Antibody variants against acyl-CoA binding protein 4

Our target is acyl-CoA binding protein 4, with this sequence: MVSFEEAAELAKNFSKKPTDSEFLEFYGLFKQATVGDVNIDKPGILDLKKKAMYEAWNAHKGLSKDAAKEAYVKVYEKYAPKYA

Our binder is an antibody Fv, and it starts as: VH: EVQLLESGGGLVQPGGSLRLSCAASGFTVKDSNMSWVRQAPGKGLEWVSSIDGWYEDIYYADSVKGRFTISRDNSKNTLYLQMNSLRAEDTAVYYCARFVFLLPGSGSKGYVWGQGTTVTVSS VL: QAVLTQPASLSASPGASASLTCTLRSGISVGDFSIRWYQQKPGSPPQYLLRYYSDSSKQQGSGVPSRFSGSKDASANAGILLISGLQSEDEADYYCMILHNTKYVFGGGTKLTVL

In silico complex, binder last:
């Protein structure tokens, strides 16, 4: 079982780009794991990408950093056979 | 061929500003994790700043936070480092680097470094 | 306390082996990180050598001879770069690097002399 640190690094180095939905699964948990609860203002509605990224992060509000790290590793293991 | 070419270095007074550029070819800066790394004369490597192509997050070393700004222009495939409030300790060769390697057939080549551009901060 | 510590210098004879260490500070475990190694010769930018996380998760840089290899010593909390069959061209500065708390961190570097 790889550590959160290794999973995060390997996911940044996937051989192909994940879909937007898959990216958001990684992104939301990564931010919760490294920063904690969302700490930025909600983006304006015209920036659809930043809004989706905010919502993916905000969906994990209240999850501890350690729990978010564990969840991130599971997402990595789910997609690594497809992308690693 | 993957290449990085830095420019914009020079001599500047303390408190002054410089803008470094890093022109990339053979890959897309937009999709890459790009970094600036510096090396003071006779010293080791020091990471300065990164922009995460995938998460789009920006990170800075504590020594430069608030003074330096990393950015990119995807239409020019170019990475920038705006350096303000320069100090003598910022004197270094500045390298542009890609620490993430996504291209088929080049995945085993590791990370790409430019040749560096020299910044000298002196009165 | 520095995140990564490397000895400042190391000497070894041609044909021998050199074992370069990269020690992580207390509070973080070498088992959690990929350790990346770079070689730098005077007047040149660094060159990527290899990455080592585990025997099943590692990467050799393109064109880097197999006599360069990575490992870890868990009891010492250290990454290791092993250079076997030393050649005069291996004389260089060697840096380790990890990604820690979203920031890249380099060790201070080891100057390897082959004599």
């Amino acid at each position: 079982m790889v550590s959160f640190e290794e999973a995060a690094e390997l996911a940044k180095n996937f051989s192909k780009k994940p879909t937007d939905s898959e990216f958001l699964e990684f992104y939301g948990l990564f931010k919760q794991a490294t920063v904690g609860d969302v700490n930025i203002d909600k983006p304006g509605i015209l920036d659809l990408k930043k809004k989706a990224m905010y919502e993916a992060w905000n969906a994990h509000k209240g999850l501890s950093k350690d729990a978010a790290k564990e969840a991130y590793v599971k997402v990595y293991e789910k997609y690594a056979p497809k992308y690693a | 061929e993957v290449q990085l070419l830095e420019s914009g270095g020079g001599l500047v007074q303390p408190g002054g500003s410089l803008r470094l550029s890093c022109a990339a070819s053979g890959f897309t800066v937009k999709d890459s994790n790009m970094s600036w790394v510096r090396q003071a004369p006779g010293k080791g490597l020091e990471w300065v700043s990164s922009i995460d192509g995938w998460y789009e997050d920006i990170y800075y070393a504590d020594s430069v936070k608030g003074r330096f700004t990393i950015s990119r222009d995807n239409s020019k495939n170019t990475l920038y480092l705006q350096m303000n409030s320069l100090r003598a300790e910022d004197t270094a060769v500045y390298y542009c680097a890609r620490f993430v390697f996504l291209l088929p057939g080049s995945g085993s080549k590791g990370y790409v470094w430019g040749q560096g551009t020299t910044v000298t901060v002196s009165s | 306390q520095a995140v990564l510590t490397q000895p400042a210098s190391l000497s070894a004879s041609p044909g021998a082996s050199a074992s370069l260490t990269c020690t992580l500070r207390s509070g973080i475990s070498v088992g959690d990180f990929s350790i990346r190694w770079y070689q730098q010769k005077p007047g040149s930018p660094p060159q990527y050598l290899l990455r080592y996380y585990s025997d099943s998760s590692k990467q050799q840089g393109s064109g880097v001879p197999s006599r360069f290899s990575g490992s870890k010593d868990a009891s010492a909390n250290a990454g290791i770069l092993l250079i076997s069959g030393l050649q005069s061209e291996d004389e260089a500065d060697y840096y380790c690097m990890i990604l820690h708390n979203t920031k890249y961190v380099f060790g201070g570097g080891t100057k390897l002399t082959v004599l």

Let's look at the site, which is mostly helical. VL faces an acidic stretch containing Glu5, Glu6 and Glu9. VH faces a hydrophobic patch around Ala11, Pro18, Phe23, Phe26 and Phe30, along with Lys12, Lys31 and Lys49. Binder residues carry a VH or VL label, unlabelled residues belong to the target, and numbering runs sequentially along each chain.

All the structures, and the outcomes judged from their interfaces, are computed rather than measured. Each step is made from the running best and compared with it.

We begin with VH W54V + VL Y53F, a pair predicted to be very harmful. At the start, VH Trp54 lies against Ala11, Pro18, Phe23 and Phe26, while VL Tyr53 touches Val2 and Glu6 and hydrogen-bonds to the Ser3 backbone. The variant cannot be placed reliably on the target. Losing either the large ring or the hydroxyl could be responsible.

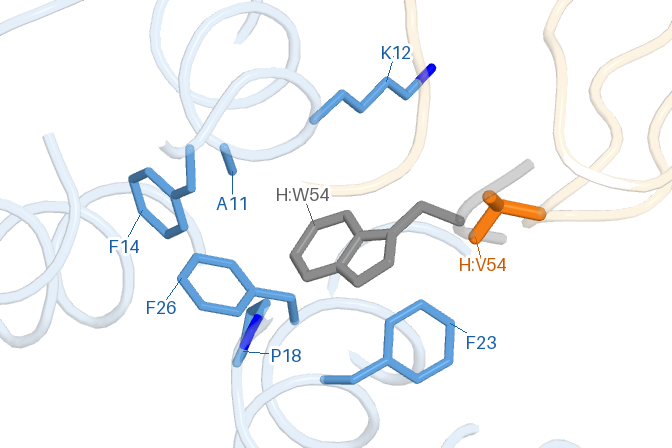
VH W54V, with the old side chain in gray, the new one in orange, and target residues including Ala11, Pro18, Phe23 and Phe26 in blue. Throughout, dashed lines are the polar contacts of just the one model drawn; a bond that most other predictions lack is treated as absent in the text.

Next comes VL S57L, which is predicted to be helpful. The serine's hydrogen bond to Glu6 gives way to a leucine that only grazes Val2 and Glu6, and elsewhere VH Tyr55 gains contact with Phe26. These small changes don't clearly explain the gain. The leucine joins the running best.

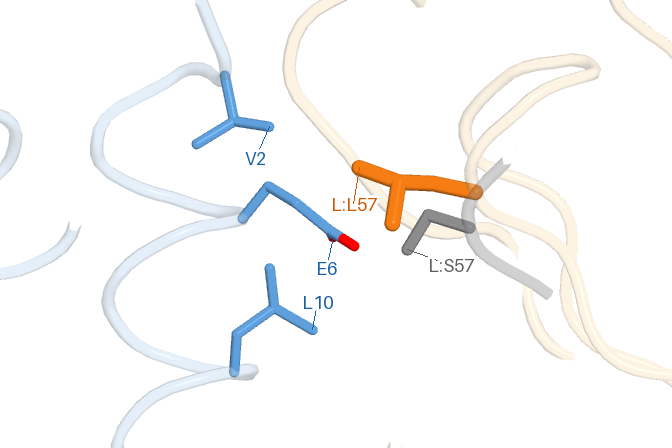
VL S57L beside target Val2, Glu6 and Leu10.

VH W54L is predicted to be very harmful. Leucine keeps the tryptophan's contacts with Ala11, Lys12, Pro18 and Phe23 but no longer reaches Phe26, and VL Thr102 loses touch with Thr34. Hydrophobic character alone seems insufficient here, perhaps because a flat ring fits the patch better than a branched side chain.

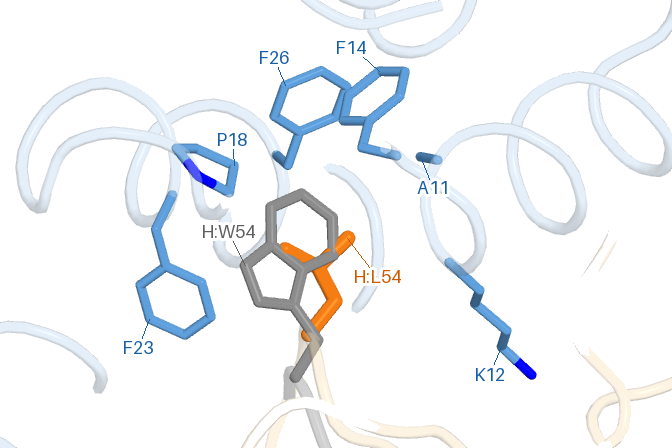
VH W54L among target Ala11, Lys12, Pro18, Phe23 and Phe26.

The step to VL F33N is predicted to be harmful. Phenylalanine rests against Glu5, whereas asparagine finds no lasting partner, and neighbouring VL Ser34 loses its hydrogen bond to Glu6. The ring may help hold this loop against the acidic helix.

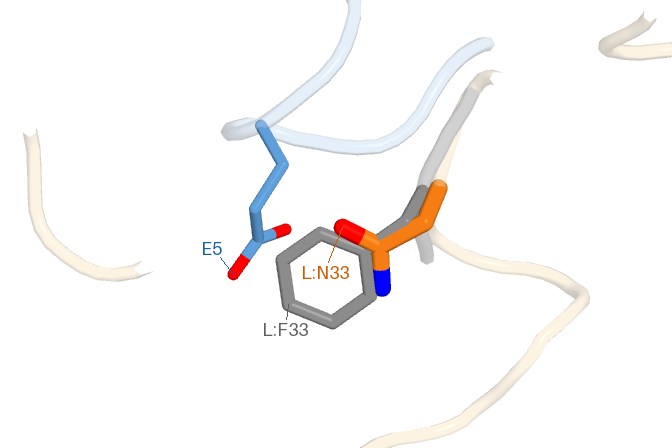
VL F33N next to target Glu5.

Now take VL Y53M, predicted to be very harmful. Methionine has neither the ring that lies against Val2 and Glu6 nor a hydroxyl to offer the Ser3 backbone. No dependable arrangement of the complex emerges, so we can't say which loss matters more.

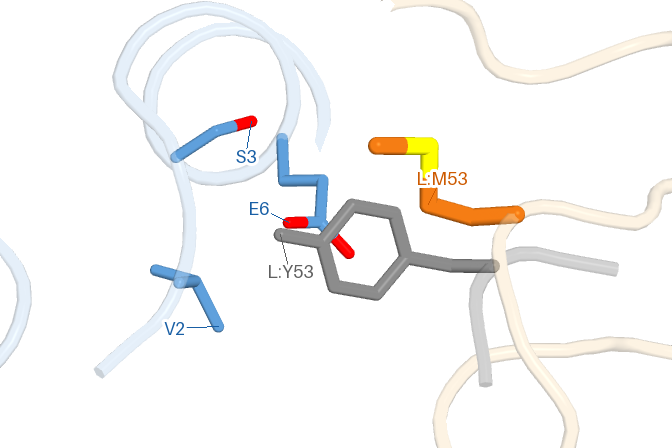
VL Y53M with target Val2, Ser3 and Glu6.

VL S34H is also predicted to do great harm. Serine hydrogen-bonds to Glu6, and with histidine the antibody's placement becomes uncertain. A plausible reading is that the ring is too bulky for a spot suited to a small hydroxyl.

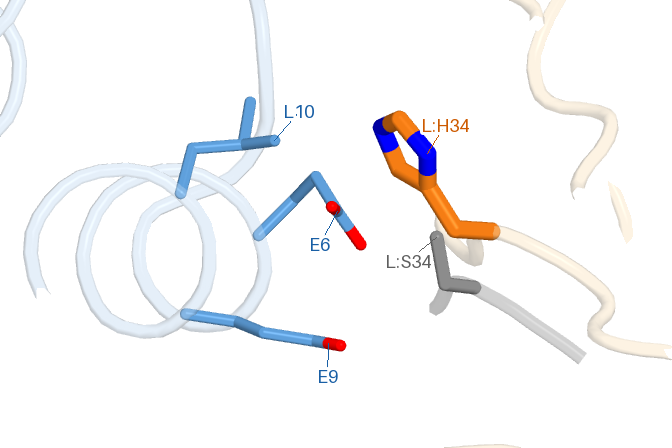
VL S34H near target Glu6, Glu9 and Leu10.

For VL F33Y, the prediction is a harmless change with no real gain. Tyrosine leans on Glu5 just as phenylalanine does. Set beside the asparagine result, this suggests that the ring is what counts. The running best keeps phenylalanine.

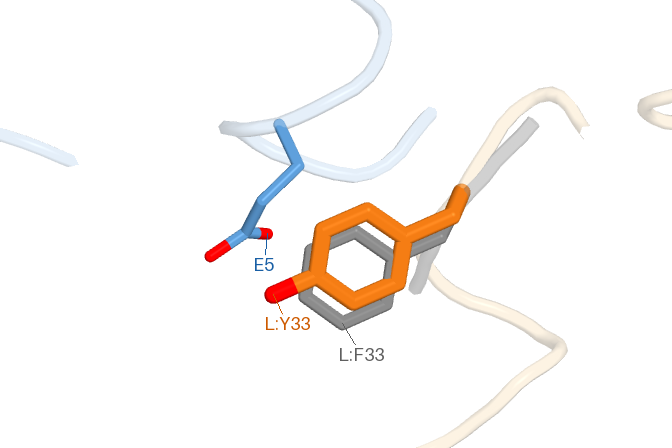
VL F33Y beside target Glu5.

Together, VH N33L + VL D32L are predicted to be harmless, leaving things about level. VH Leu33 gives up the asparagine's faint touch on Lys12. VL Leu32 keeps the backbone hydrogen bond to Ser3 and replaces a negative charge near Glu5 with a nonpolar contact. That looks favourable, but VH Tyr55 also loses Phe26, and the effects may cancel. Neither mutation is carried forward.

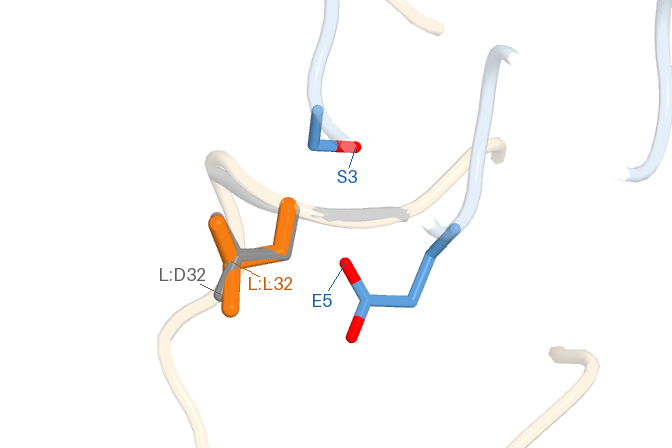
VL D32L with target Ser3 and Glu5.

Our next pair, VH D57E + VH P104G, is predicted to be helpful. Glutamate preserves the aspartate's salt bridge to Lys31 and, being one carbon longer, also lies against that lysine. Neither proline nor glycine at VH 104 makes steady target contact, though nearby VH Phe101 now rests against Asn13. Longer reach, a more flexible loop or both could contribute. Both mutations enter the running best.

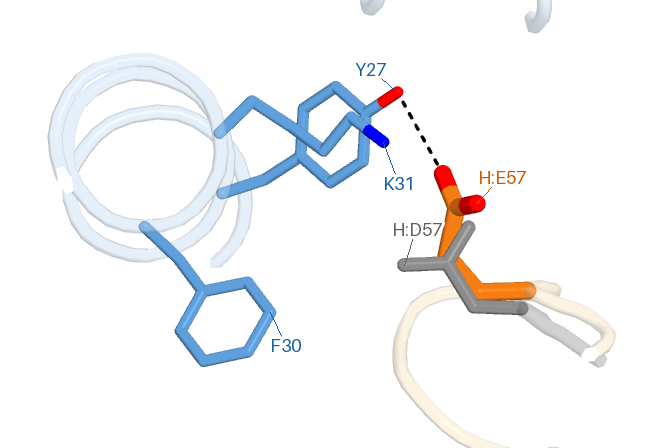
VH D57E near target Tyr27, Phe30 and Lys31.

With VH F101H, the predicted effect is neutral. Histidine retains the contact and backbone hydrogen bond with Asn13, while the phenylalanine's contact with Leu10 disappears, as does the salt bridge from VH Asp31 to Lys17. A backbone bond needs no particular side chain, which may explain the tolerance. Phenylalanine stays.

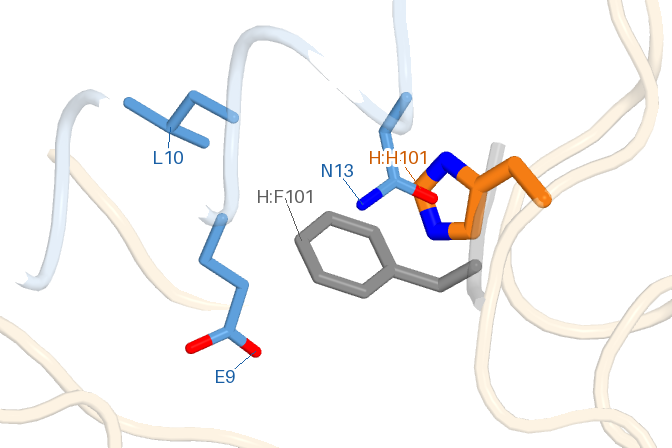
VH F101H alongside target Glu9, Leu10 and Asn13.

Then comes VH W54F, and it is predicted to be helpful. The smaller ring keeps Ala11, Pro18 and Phe26, lets go of Phe23, and picks up Lys12 and Phe14. Its neighbour VH Tyr55 trades contacts with Phe23, Phe26 and Tyr27 for closer contact with Tyr72 and a hydrogen bond to the Ala8 backbone. A compact ring may let the two aromatics settle better together. We carry VH Phe54 forward.

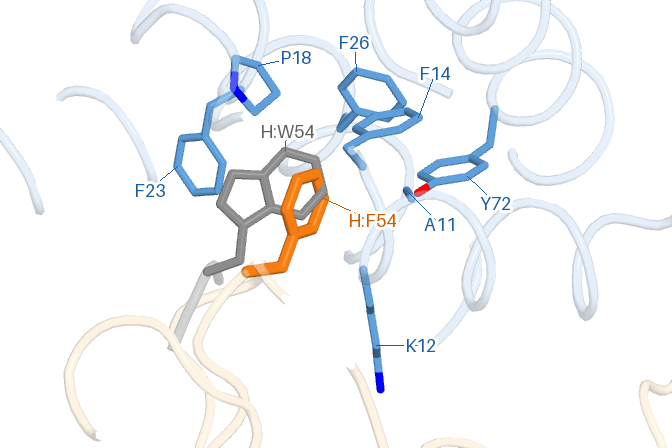
VH W54F amid target Ala11, Lys12, Phe14, Pro18, Phe23, Phe26 and Tyr72.

VH N33R is predicted to be very harmful. The asparagine only brushes Lys12, yet with arginine there is no trustworthy model of the complex. Leucine was tolerated here as part of a pair, so the trouble may be arginine's length, or its positive charge beside that lysine.

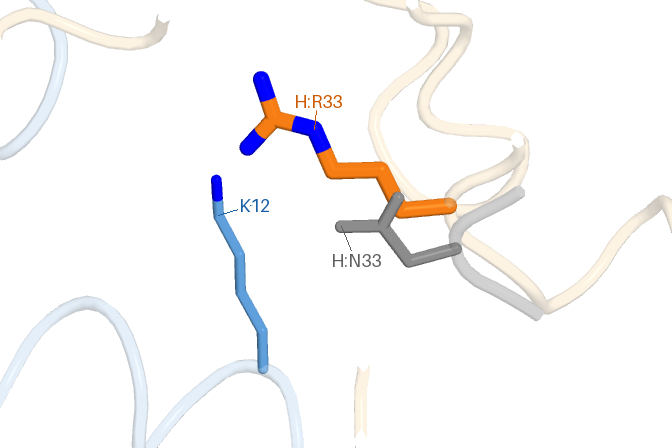
VH N33R next to target Lys12.

At the following step, VH F54K, the prediction is again very harmful. Lysine abandons the ring's hydrophobic contacts for a salt bridge to Asp20. The antibody shifts, and VH Tyr55 loses Ala8, Lys12 and Phe30. A new charge pair is apparently poor compensation for leaving the patch.

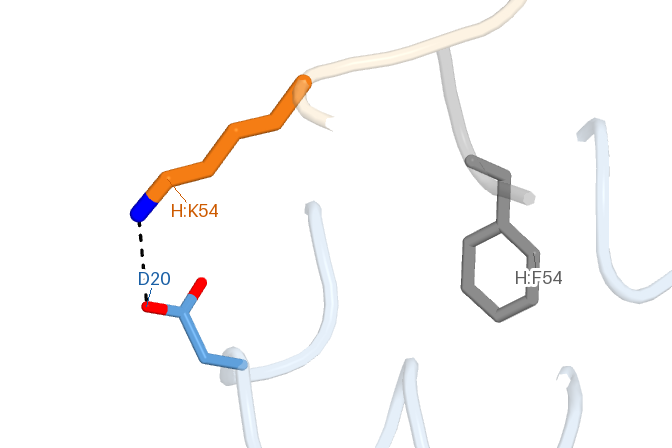
VH F54K and target Asp20, with the old binder laid onto the new pose.

Consider VL R36Y, which is predicted to be harmful. Arginine forms a salt bridge with Glu9. Tyrosine still touches that glutamate and hydrogen-bonds to it, so the missing positive charge is the likely cost.

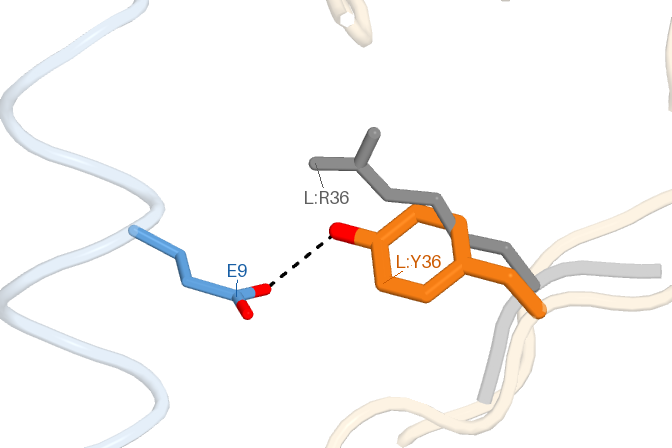
VL R36Y facing target Glu9.

The mutation VH D52Y is predicted to be very harmful. The aspartate's salt bridge to Lys12 vanishes, and tyrosine makes no steady contact in its place. The binder moves, and VH Phe54 comes away from Ala11, Lys12 and Pro18. That charge pair may help seat the nearby ring.

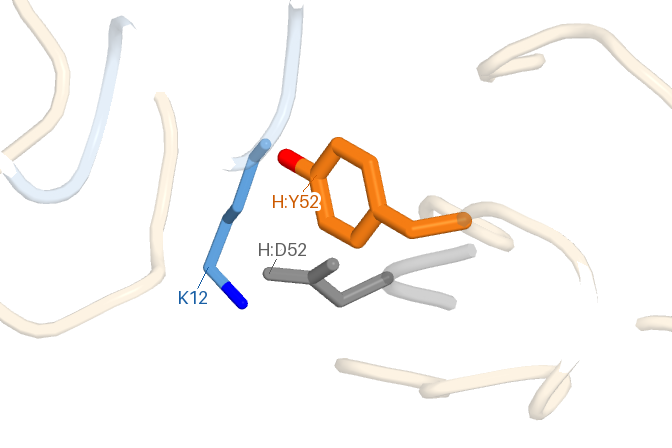
VH D52Y beside target Lys12.

In combination, VH D52Q + VH V100H are predicted to be very harmful. Glutamine turns the Lys12 salt bridge into a hydrogen bond. Where valine rested against Lys12, histidine bonds to its backbone and touches Asn13. Meanwhile VH Phe54 loses Ala11, and VH Tyr55 loses its bond to Ala8. This fits a need for negative charge at VH 52, although the histidine may share the blame.

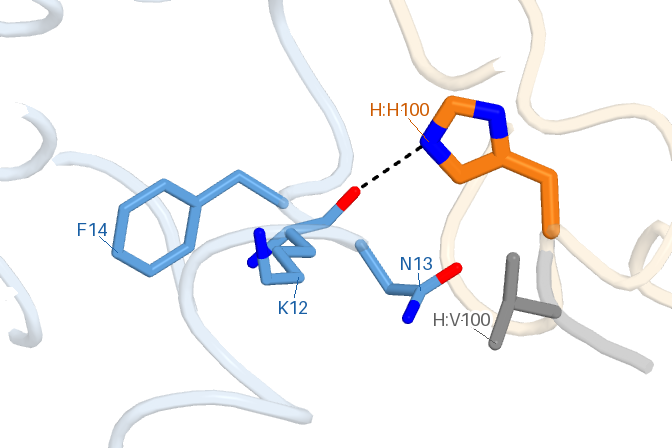
VH V100H with target Lys12, Asn13 and Phe14.

VH F54Y is predicted to be harmful. Phenylalanine contacts Ala11, Lys12, Phe14, Pro18 and Phe26, but tyrosine meets only Phe23, and VH Tyr55 again loses its bond to Ala8. The added hydroxyl probably sits poorly in this nonpolar spot and displaces the ring.

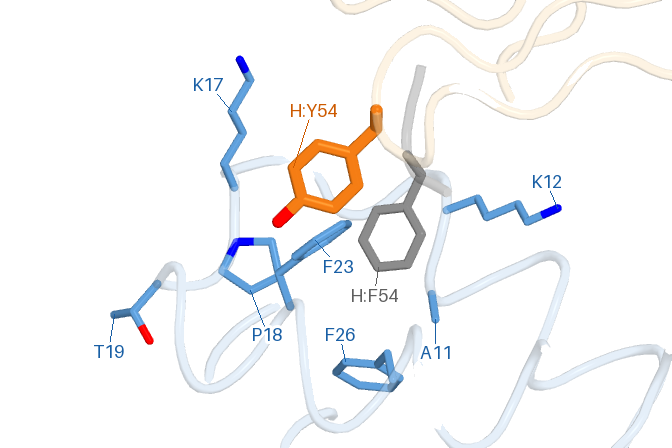
VH F54Y among target residues including Ala11, Lys12, Pro18, Phe23 and Phe26.

The best design overall carries VH W54F + VH D57E + VH P104G + VL S57L. It is predicted to be far better than the start, and its interface is modelled with confidence.

Here is its sequence: VH: EVQLLESGGGLVQPGGSLRLSCAASGFTVKDSNMSWVRQAPGKGLEWVSSIDGFYEEIYYADSVKGRFTISRDNSKNTLYLQMNSLRAEDTAVYYCARFVFLLGGSGSKGYVWGQGTTVTVSS VL: QAVLTQPASLSASPGASASLTCTLRSGISVGDFSIRWYQQKPGSPPQYLLRYYSDSLKQQGSGVPSRFSGSKDASANAGILLISGLQSEDEADYYCMILHNTKYVFGGGTKLTVL

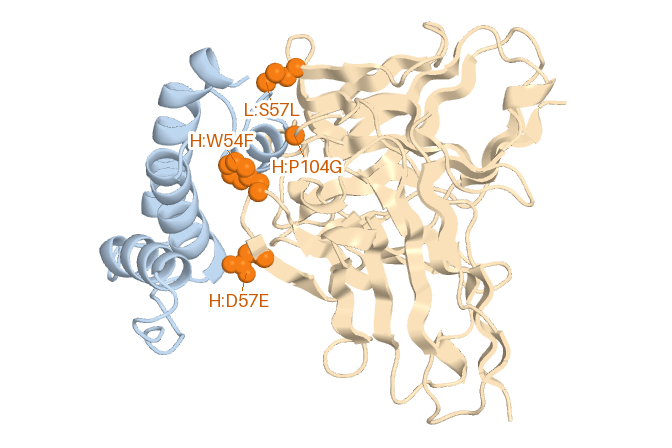
The whole final complex, with the target in pale blue, the binder in pale orange, and side chains that differ from the start as orange spheres.

So what does this target want? At the hydrophobic patch, the predictions favour phenylalanine at VH 54, with VH Tyr55 beside it. Tryptophan and tyrosine do less well at VH 54, and leucine and lysine do badly. Around the patch they favour acids facing lysines: VH Asp52 for Lys12 and VH Glu57 for Lys31, the latter tested only alongside VH Gly104. VH Glu56 pairs with Lys49, though neither it nor VH Tyr55 is varied here.

Along the acidic helix, the predictions favour a positive VL Arg36 for Glu9, a small polar VL Ser34 for Glu6, an aromatic ring at VL 33, tyrosine at VL 53, and leucine at VL 57, which rests against Leu10 in the final model. They argue against histidine at VL 34, arginine at VH 33, and giving up the salt bridges to Lys12 and Glu9, even when a hydrogen bond takes their place.